# Binding the N-terminal strand and first helix of an archaeal S30EA-family protein

The target is an archaeal Sigma 54 modulation protein / S30EA ribosomal protein, possibly only one domain of it.

Target sequence: MEKTEQIQLKGIELLDEKEKKIADKLFDEYYTKIKRKIKNLTSLRIHIKEYNKEGKRKKYSINAETVSSGKIFKANSSDWNFAATIHDVFNKILTQAEHAYHTSDQH

The binder is a 90-residue helical minibinder.

Starting design: MSKVEQVEAKIREILQLLEEKRYKEAKEGTKELYRMAKEAFSGYETDELDDTLKGLKAAGGLPMLIHLPSIQMLGQAQNLIEMARAEEAQ

Computed backbone of the complex, before any changes:
């Protein structure tokens, strides 16, 4: 029996209904990309934080970590736009993975 | 069938329902999964388990937010089953 990667979603209970729908769509898109780009993924951790600033708008902070065979990629992003924060943090992860594998392939 | 194996079977059922886009049934199944997992893993109280259970409870019936916590719970169940079988084989 093959082992399933460990996935941790922390902070989704803080999201309102609109934010949950955004997260649902974008996590689907990026989870697919991560599984394709990062071979033998063993762990994916996503931690969402929300901060009230000046009483009217939320600022979002997302930390993401992927663990695979001997490689760990970490990223964080903060923005007033929830979708933009998700895009940015996962693109940072994917960019790190692409650079790591391109360097290995050159040898 | 052990409680852990029952949790694994329920998770596979929910993942199949999500694949078939049967979201109402997956939502109902996730409520049952939450109850089953709390009972089955009562001796394994870790921050990671607690966060996973919070995620299951908070998912609101949305497919991906149910899917990802279910994968995590499946991994926990599979690890426990594998460890028990390894112990039997010595």
């Amino acid at each position: 029996m093959e082992k399933t990667e460990q996935i941790q979603l922390k902070g989704i209970e803080l999201l309102d209904e609109k934010e949950k729908k955004i997260a649902d769509k974008l996590f689907d898109e990026y989870y697919t990309k991560i599984k394709r780009k990062i071979k033998n993924l063993t762990s994916l951790r996503i931690h969402i934080k929300e901060y009230n600033k000046e009483g009217k708008r939320k600022k979002y902070s997302i930390n993401a970590e992927t663990v695979s065979s001997g490689k760990i990629f970490k990223a964080n992003s903060s923005d007033w736009n929830f979708a933009a924060t998700i895009h940015d943090v996962f693109n940072k992860i994917l960019t790190q993975a692409e650079h790591a594998y391109h360097t290995s392939d050159q040898h | 069938m052990s409680k852990v194996e029952q949790v694994e079977a329920k998770i596979r059922e929910i993942l199949q329902l999500l694949e078939e886009k049967r979201y109402k049934e997956a939502k109902e199944g996730t409520k049952e999964l939450y109850r089953m997992a709390k009972e089955a893993f009562s001796g394994y109280e870790t921050d990671e388990l607690d966060d996973t259970l919070k995620g299951l409870k908070a998912a609101g019936g949305l497919p991906m937010l149910i899917h990802l916590p279910s994968i995590q719970m499946l991994g926990q169940a599979q690890n426990l089953i594998e460890m028990a079988r390894a112990e039997e084989a010595q």

Structures and outcomes alike were computed, the outcomes from scores of the modelled interface; nothing was measured.

## How the starting design sits

The binder lies over the target's N-terminal stretch and its first long helix. Most of the contact comes from the binder's helix 4. Its Leu68 meets target Ile7, Leu9, Phe27 and Tyr31, while Met64 and Leu65 sit by target Asp24, each with a backbone hydrogen bond to it. Further along, the side chains of Gln72 and Gln78 hydrogen-bond to the target's backbone, and Glu82 forms a salt bridge with target Lys3. Helix 3 adds Ala58, near target Ile12 and Glu13, and the loop before helix 4 adds Leu62, beside target Lys20, Lys21 and Asp24.

Each step below is compared with the reference, the best design so far.

## Helix 1 and the far half of helix 4

Step 1 paired R12W on helix 1 with G75A on helix 4. The pair is computed to be favorable, and it became the new reference. Arg12 had only grazed target Met1, and Trp12 made no lasting contact. Gly75 had lightly touched target Thr4; Ala75 sat firmly against it. The added methyl group probably gave Thr4 more to rest on, but the two mutations were not separated.

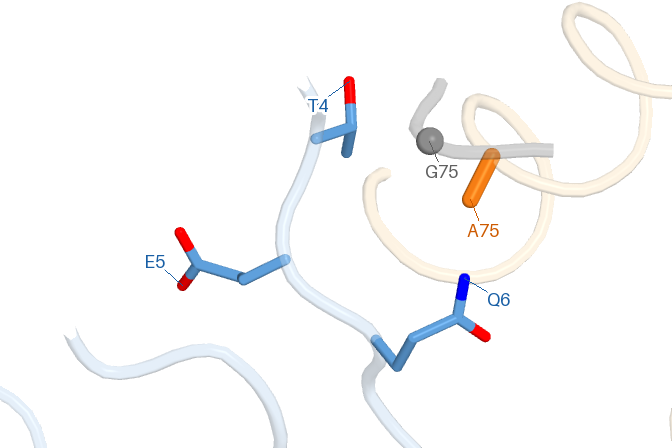
Close-up of G75A near target Thr4, Glu5 and Gln6, with the old side chain in gray, the new one in orange and the target's residues in blue. These views use one predicted model apiece and draw its polar contacts as dashes; the description keeps to bonds found in a majority of the models.

## Helix 3 and the loop before helix 4

Step 2 combined A58L on helix 3 with L74I on helix 4. Together they are predicted to destabilize the complex strongly, so the reference stayed. Ala58 had touched target Ile12 and Glu13, with its backbone hydrogen-bonded to target Lys20, whereas Leu74 had only brushed Thr4. The double mutant gave no pose reliable enough to read contacts from, so the contacts cannot explain the loss or say which mutation caused it.

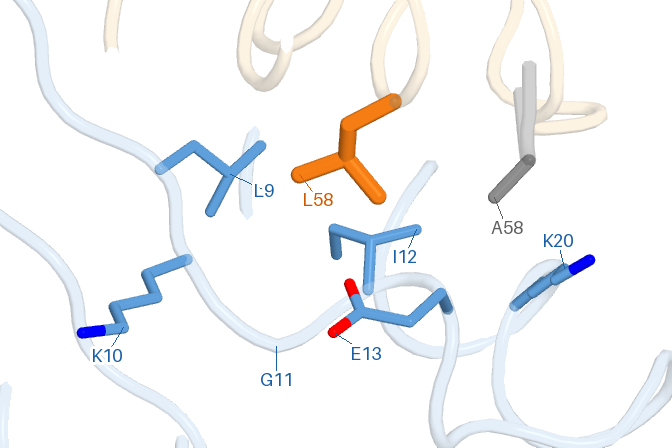
Close-up of A58L, with the variant laid onto the earlier design's pose, near target Leu9, Lys10, Gly11, Ile12, Glu13 and Lys20.

Step 3 put two lysines at the loop and the start of helix 4, L62K and P63K. The calculation strongly disfavored them, and the reference was kept. Leu62 had rested on target Lys20, Lys21 and Asp24; Pro63 had only skimmed Asp24. Again no trustworthy pose emerged. A likely factor is charge: the new lysines would sit close to two target lysines, and like charges repel.

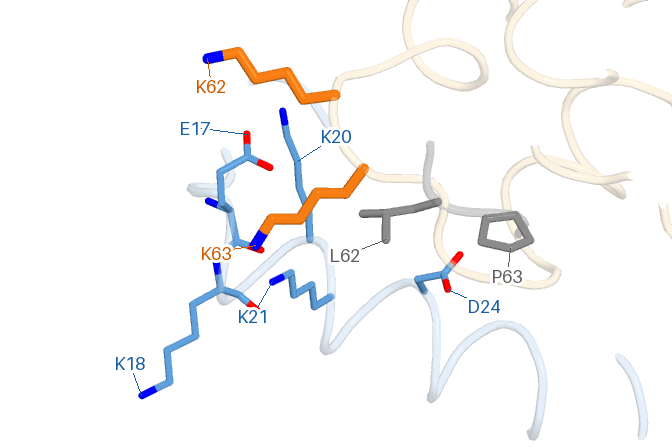
Close-up of L62K and P63K, with the variant laid onto the earlier design's pose, near target Glu17, Lys18, Lys20, Lys21 and Asp24.

Step 4 tried A58L alone. Predicted binding was again greatly reduced, and the reference did not change. This time the pose could be read. Leu58 still touched target Ile12, but the contact with Glu13 and the backbone hydrogen bond to Lys20 were gone, and the binder's Leu65 had lost Ile12. The larger side chain may not have fitted here without disturbing its surroundings. This mutation alone was enough for a large predicted loss.

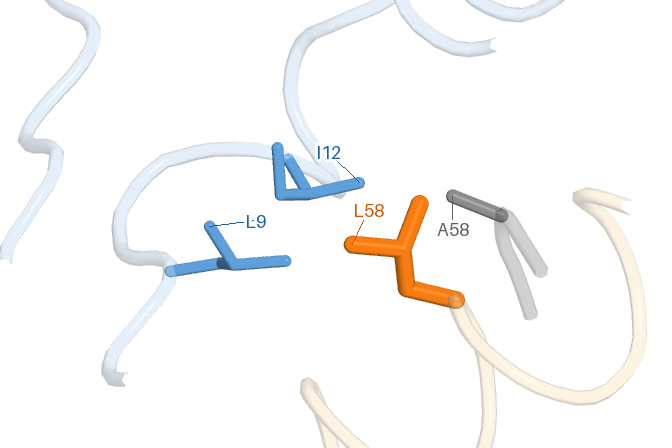
Close-up of A58L, with the old binder laid onto the new pose, near target Leu9 and Ile12.

## The middle of helix 4

Step 5 joined L65M and Q72R. The pair is computed to be highly unfavorable and was not carried forward. Met65 kept its backbone hydrogen bond to target Asp24 and reached Leu9 and Ala23, but lost Lys20. Gln72's side chain had hydrogen-bonded to the backbone of target Ile7 and Leu9; Arg72 kept only its packing against Ile7. Losing those hydrogen bonds may account for part of the drop, though the pair cannot be split.

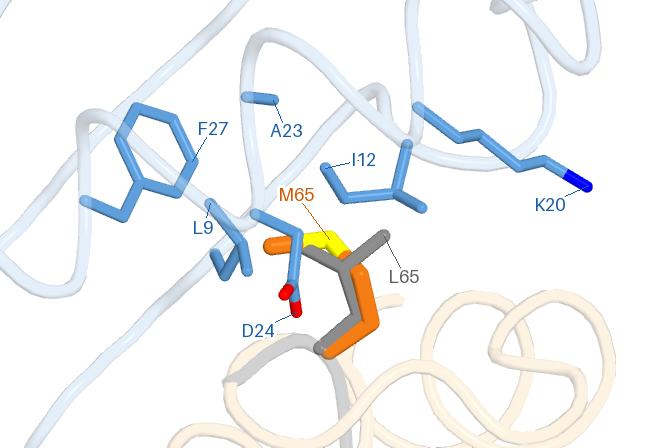
Close-up of L65M near target Leu9, Ile12, Lys20, Ala23, Asp24 and Phe27.

Step 6 brought back A58L, now with P69F on helix 4. This pair is predicted to stabilize the complex, and it became the new reference. Leu58 held the contacts Ala58 had made with target Ile12 and Glu13, as well as the backbone hydrogen bond to Lys20. Pro69 had touched only target Leu9; Phe69 covered Leu9 and Ile12. A few contacts were lost elsewhere, including Leu65 with Lys20. The large nonpolar ring probably suited that greasy patch. Since A58L alone had been strongly unfavorable, the gain depended on the new partner, but P69F was never tested by itself.

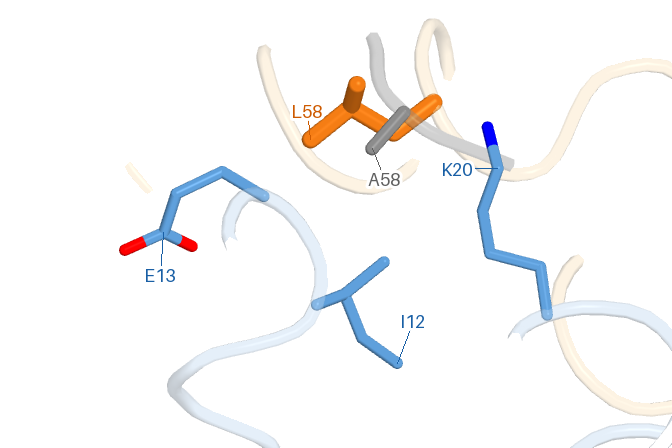
Close-up of A58L near target Ile12, Glu13 and Lys20.

## Around the edges of the interface

Step 7 was D51E on helix 3. Predicted binding was essentially unchanged, so the reference stayed. Asp51 had no lasting contact in the reference, and Glu51 did no more than graze target Lys10. The charge was the same and the longer side chain found little to hold, which fits the flat result.

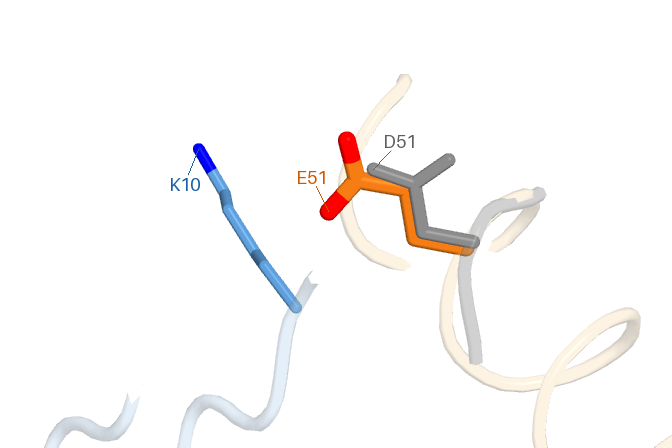
Close-up of D51E near target Lys10.

Step 8, I71R on helix 4, is computed to be about neutral, and the reference was kept. Ile71 had rested on target Thr4, Glu5 and Ile7. Arg71 kept Ile7, hydrogen-bonded to Thr4 and formed a salt bridge with Glu5. The new polar contacts probably offset the nonpolar surface that was given up.

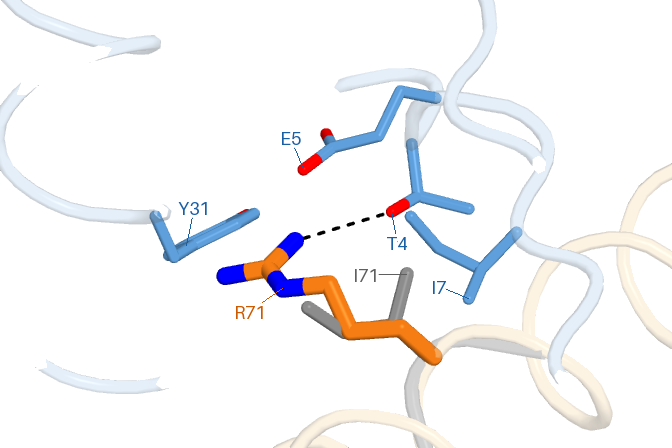
Close-up of I71R near target Thr4, Glu5, Ile7 and Tyr31.

Step 9 changed two glutamines on helix 1, Q6K and Q16K. The calculation favored neither the old pair nor the new, and the reference remained. Neither position had a lasting target contact before or after, so the added positive charge had no close partner.

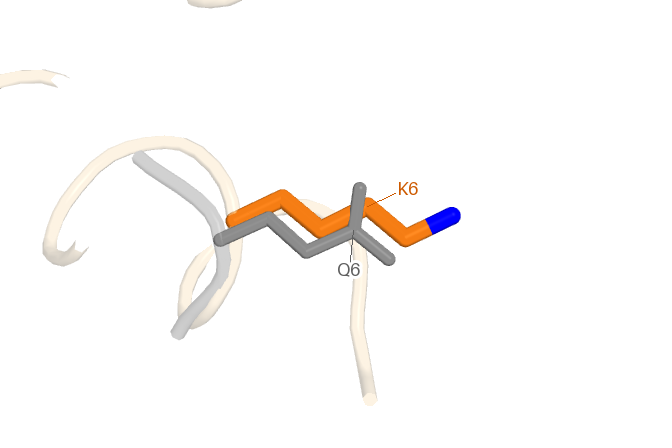
Close-up of Q6K, with no target residue close enough to be drawn.

Step 10 was E45P, in a loop away from the target. It brought a predicted gain and was carried forward as the new reference. Neither Glu45 nor Pro45 touched the target. Elsewhere, the binder's Ile11 gained target Met1 and its Asn79 gained a hydrogen bond to target Gln6, while Leu74 lost Thr4 and Gln78 lost Lys3. These mixed shifts do not clearly explain the improvement.

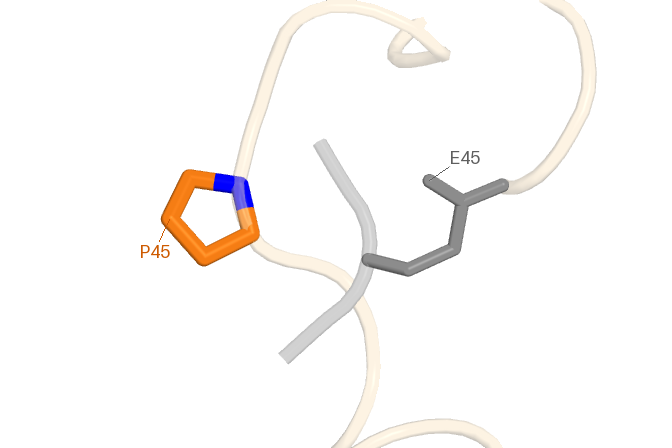
Close-up of E45P, with the old binder laid onto the new pose and no target residue close enough to be drawn.

## The loop and helix 4 together

Step 11 combined L62Y in the loop with F69L on helix 4. Predicted binding held level, and the reference was not replaced. Tyr62 kept target Lys20, Lys21 and Asp24, and its side chain added hydrogen bonds to both the side chain and backbone of Glu17. Leu69 kept Leu9 but lost Ile12, as expected of a smaller side chain. Gains at one position may have balanced losses at the other.

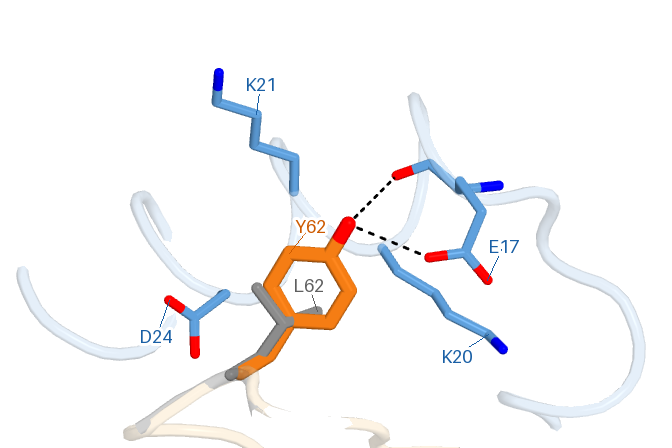
Close-up of L62Y near target Glu17, Lys20, Lys21 and Asp24.

Step 12 paired L65I with Q78Y, both on helix 4. They are predicted to destabilize the complex, and the reference stayed. Ile65 kept target Ile12 and the backbone hydrogen bond to Asp24, but exchanged Phe27 for Lys20. Gln78's side chain had hydrogen-bonded to the backbone of target Glu2 and Thr4; Tyr78 packed against Glu2, Lys3 and Thr4 without those bonds. The binder's Glu8, Ile11 and Trp12 also lost Met1. The missing hydrogen bonds may have contributed, but the two mutations were not separated.

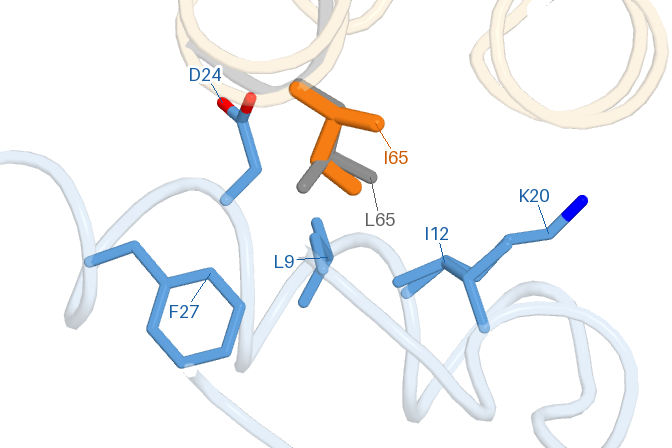
Close-up of L65I near target Leu9, Ile12, Lys20, Asp24 and Phe27.

## Helix 1 and its neighbours

Step 13 joined L15I on helix 1 with A75G on helix 4. The calculation saw no real difference, and the reference held. Leu15's faint touch on target Thr4 vanished with Ile15. Ala75 had rested on target Gln6, while Gly75 only lightly met Thr4 and Gln6. These were small contacts to lose, consistent with the small effect.

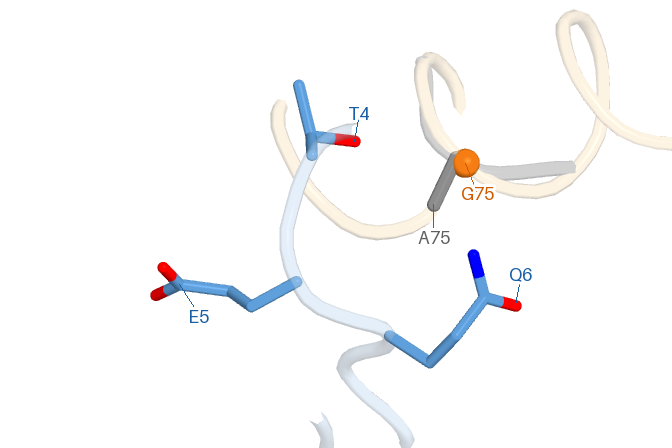
Close-up of A75G near target Thr4, Glu5 and Gln6.

Step 14 combined W12K on helix 1 with L62H in the loop. It is predicted to leave binding unchanged, so the reference was retained. Lys12 still covered target Met1, as Trp12 had. His62 kept Lys20, Lys21 and Asp24 and added a hydrogen bond to Glu17. With the old contacts preserved, a level result is reasonable.

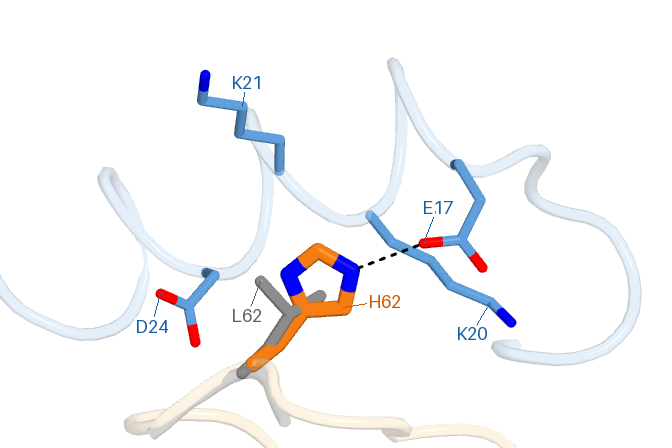
Close-up of L62H near target Glu17, Lys20, Lys21 and Asp24.

Step 15 was E8D on helix 1. It is computed to be neutral, and the reference did not move. Glu8 had rested on target Met1; the shorter Asp8 only just reached it. That contact seems to have counted for little.

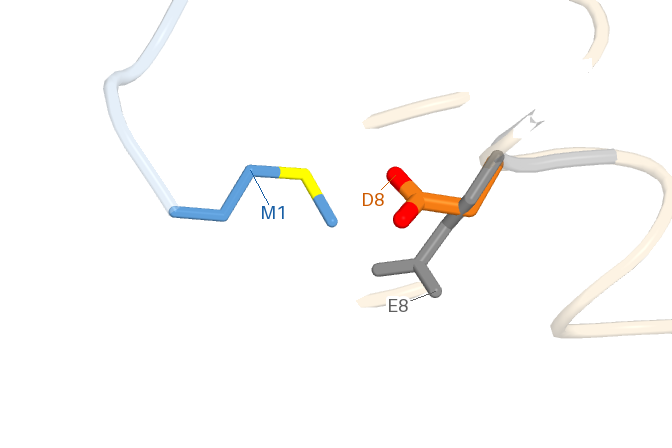
Close-up of E8D near target Met1.

Step 16 was I11F, also on helix 1. Predicted binding was again unchanged, and the reference was kept. Phe11 covered target Met1 just as Ile11 had. Elsewhere, the binder's Gln78 gained Lys3 and Ile71 lost Glu5. One nonpolar side chain appears to have served as well as the other.

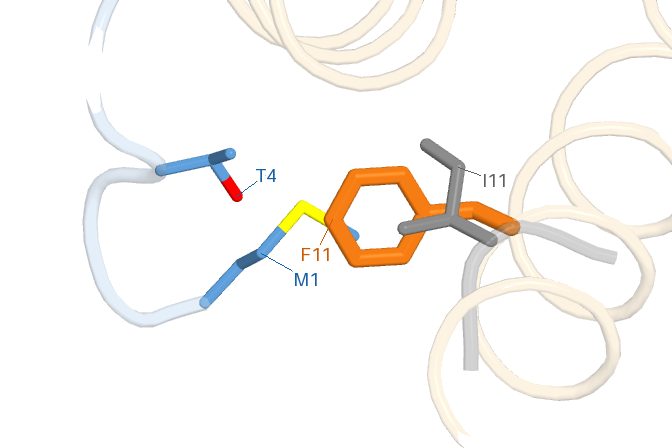
Close-up of I11F near target Met1 and Thr4.

The best design overall was therefore the reference set at step 10, carrying R12W, G75A, A58L, P69F and E45P. Its predicted binding is far better than that of the starting design, and its modelled interface is confident.

Final design: MSKVEQVEAKIWEILQLLEEKRYKEAKEGTKELYRMAKEAFSGYPTDELDDTLKGLKLAGGLPMLIHLFSIQMLAQAQNLIEMARAEEAQ

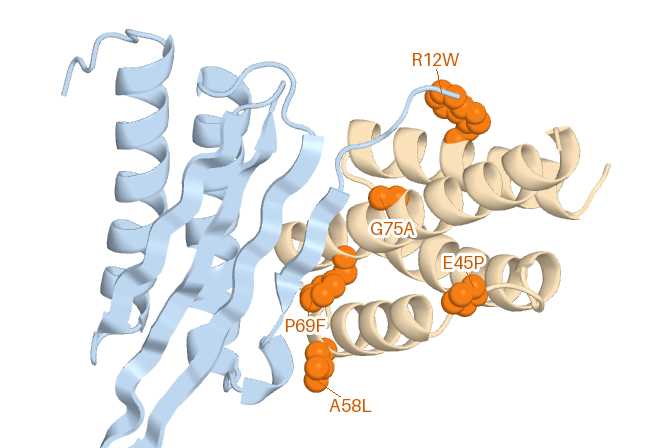
The whole final complex, with the target in pale blue, the binder in pale orange and the side chains that differ from the start as orange spheres.

## What this target wants from a binder

The predictions favor a mostly nonpolar helix 4 laid over target Ile7, Leu9, Ile12, Phe27 and Tyr31. In the final model Met64, Leu65, Leu68 and Phe69 do this work, and the backbones of Met64 and Leu65 hydrogen-bond to Asp24. Met64 and Leu68 were never varied, so their value is read from contacts alone. Replacing Leu65 was unfavorable both times, though always alongside another mutation. At position 69, leucine in place of phenylalanine came out level when paired with L62Y.

The exposed backbone of the target's first residues favors side chains that can hydrogen-bond to it. Gln72 and Gln78 fill that role, and replacing either was part of an unfavorable pair. Glu82 suits Lys3 by charge, though it too was never varied.

Position 58 depends on its surroundings: leucine was strongly disfavored alone but part of a favorable pair with Phe69. Position 62 accepted leucine, tyrosine or histidine in the combinations tried; the predictions warn against lysines at 62 and 63 together, beside target Lys20 and Lys21. Position 71 took isoleucine or arginine equally well.

Helix 1 looks forgiving. Changes at 8 and 11 made no real difference, nor did those at 12 and 15 within later pairs. Proline at 45 is favored for reasons the contacts do not show.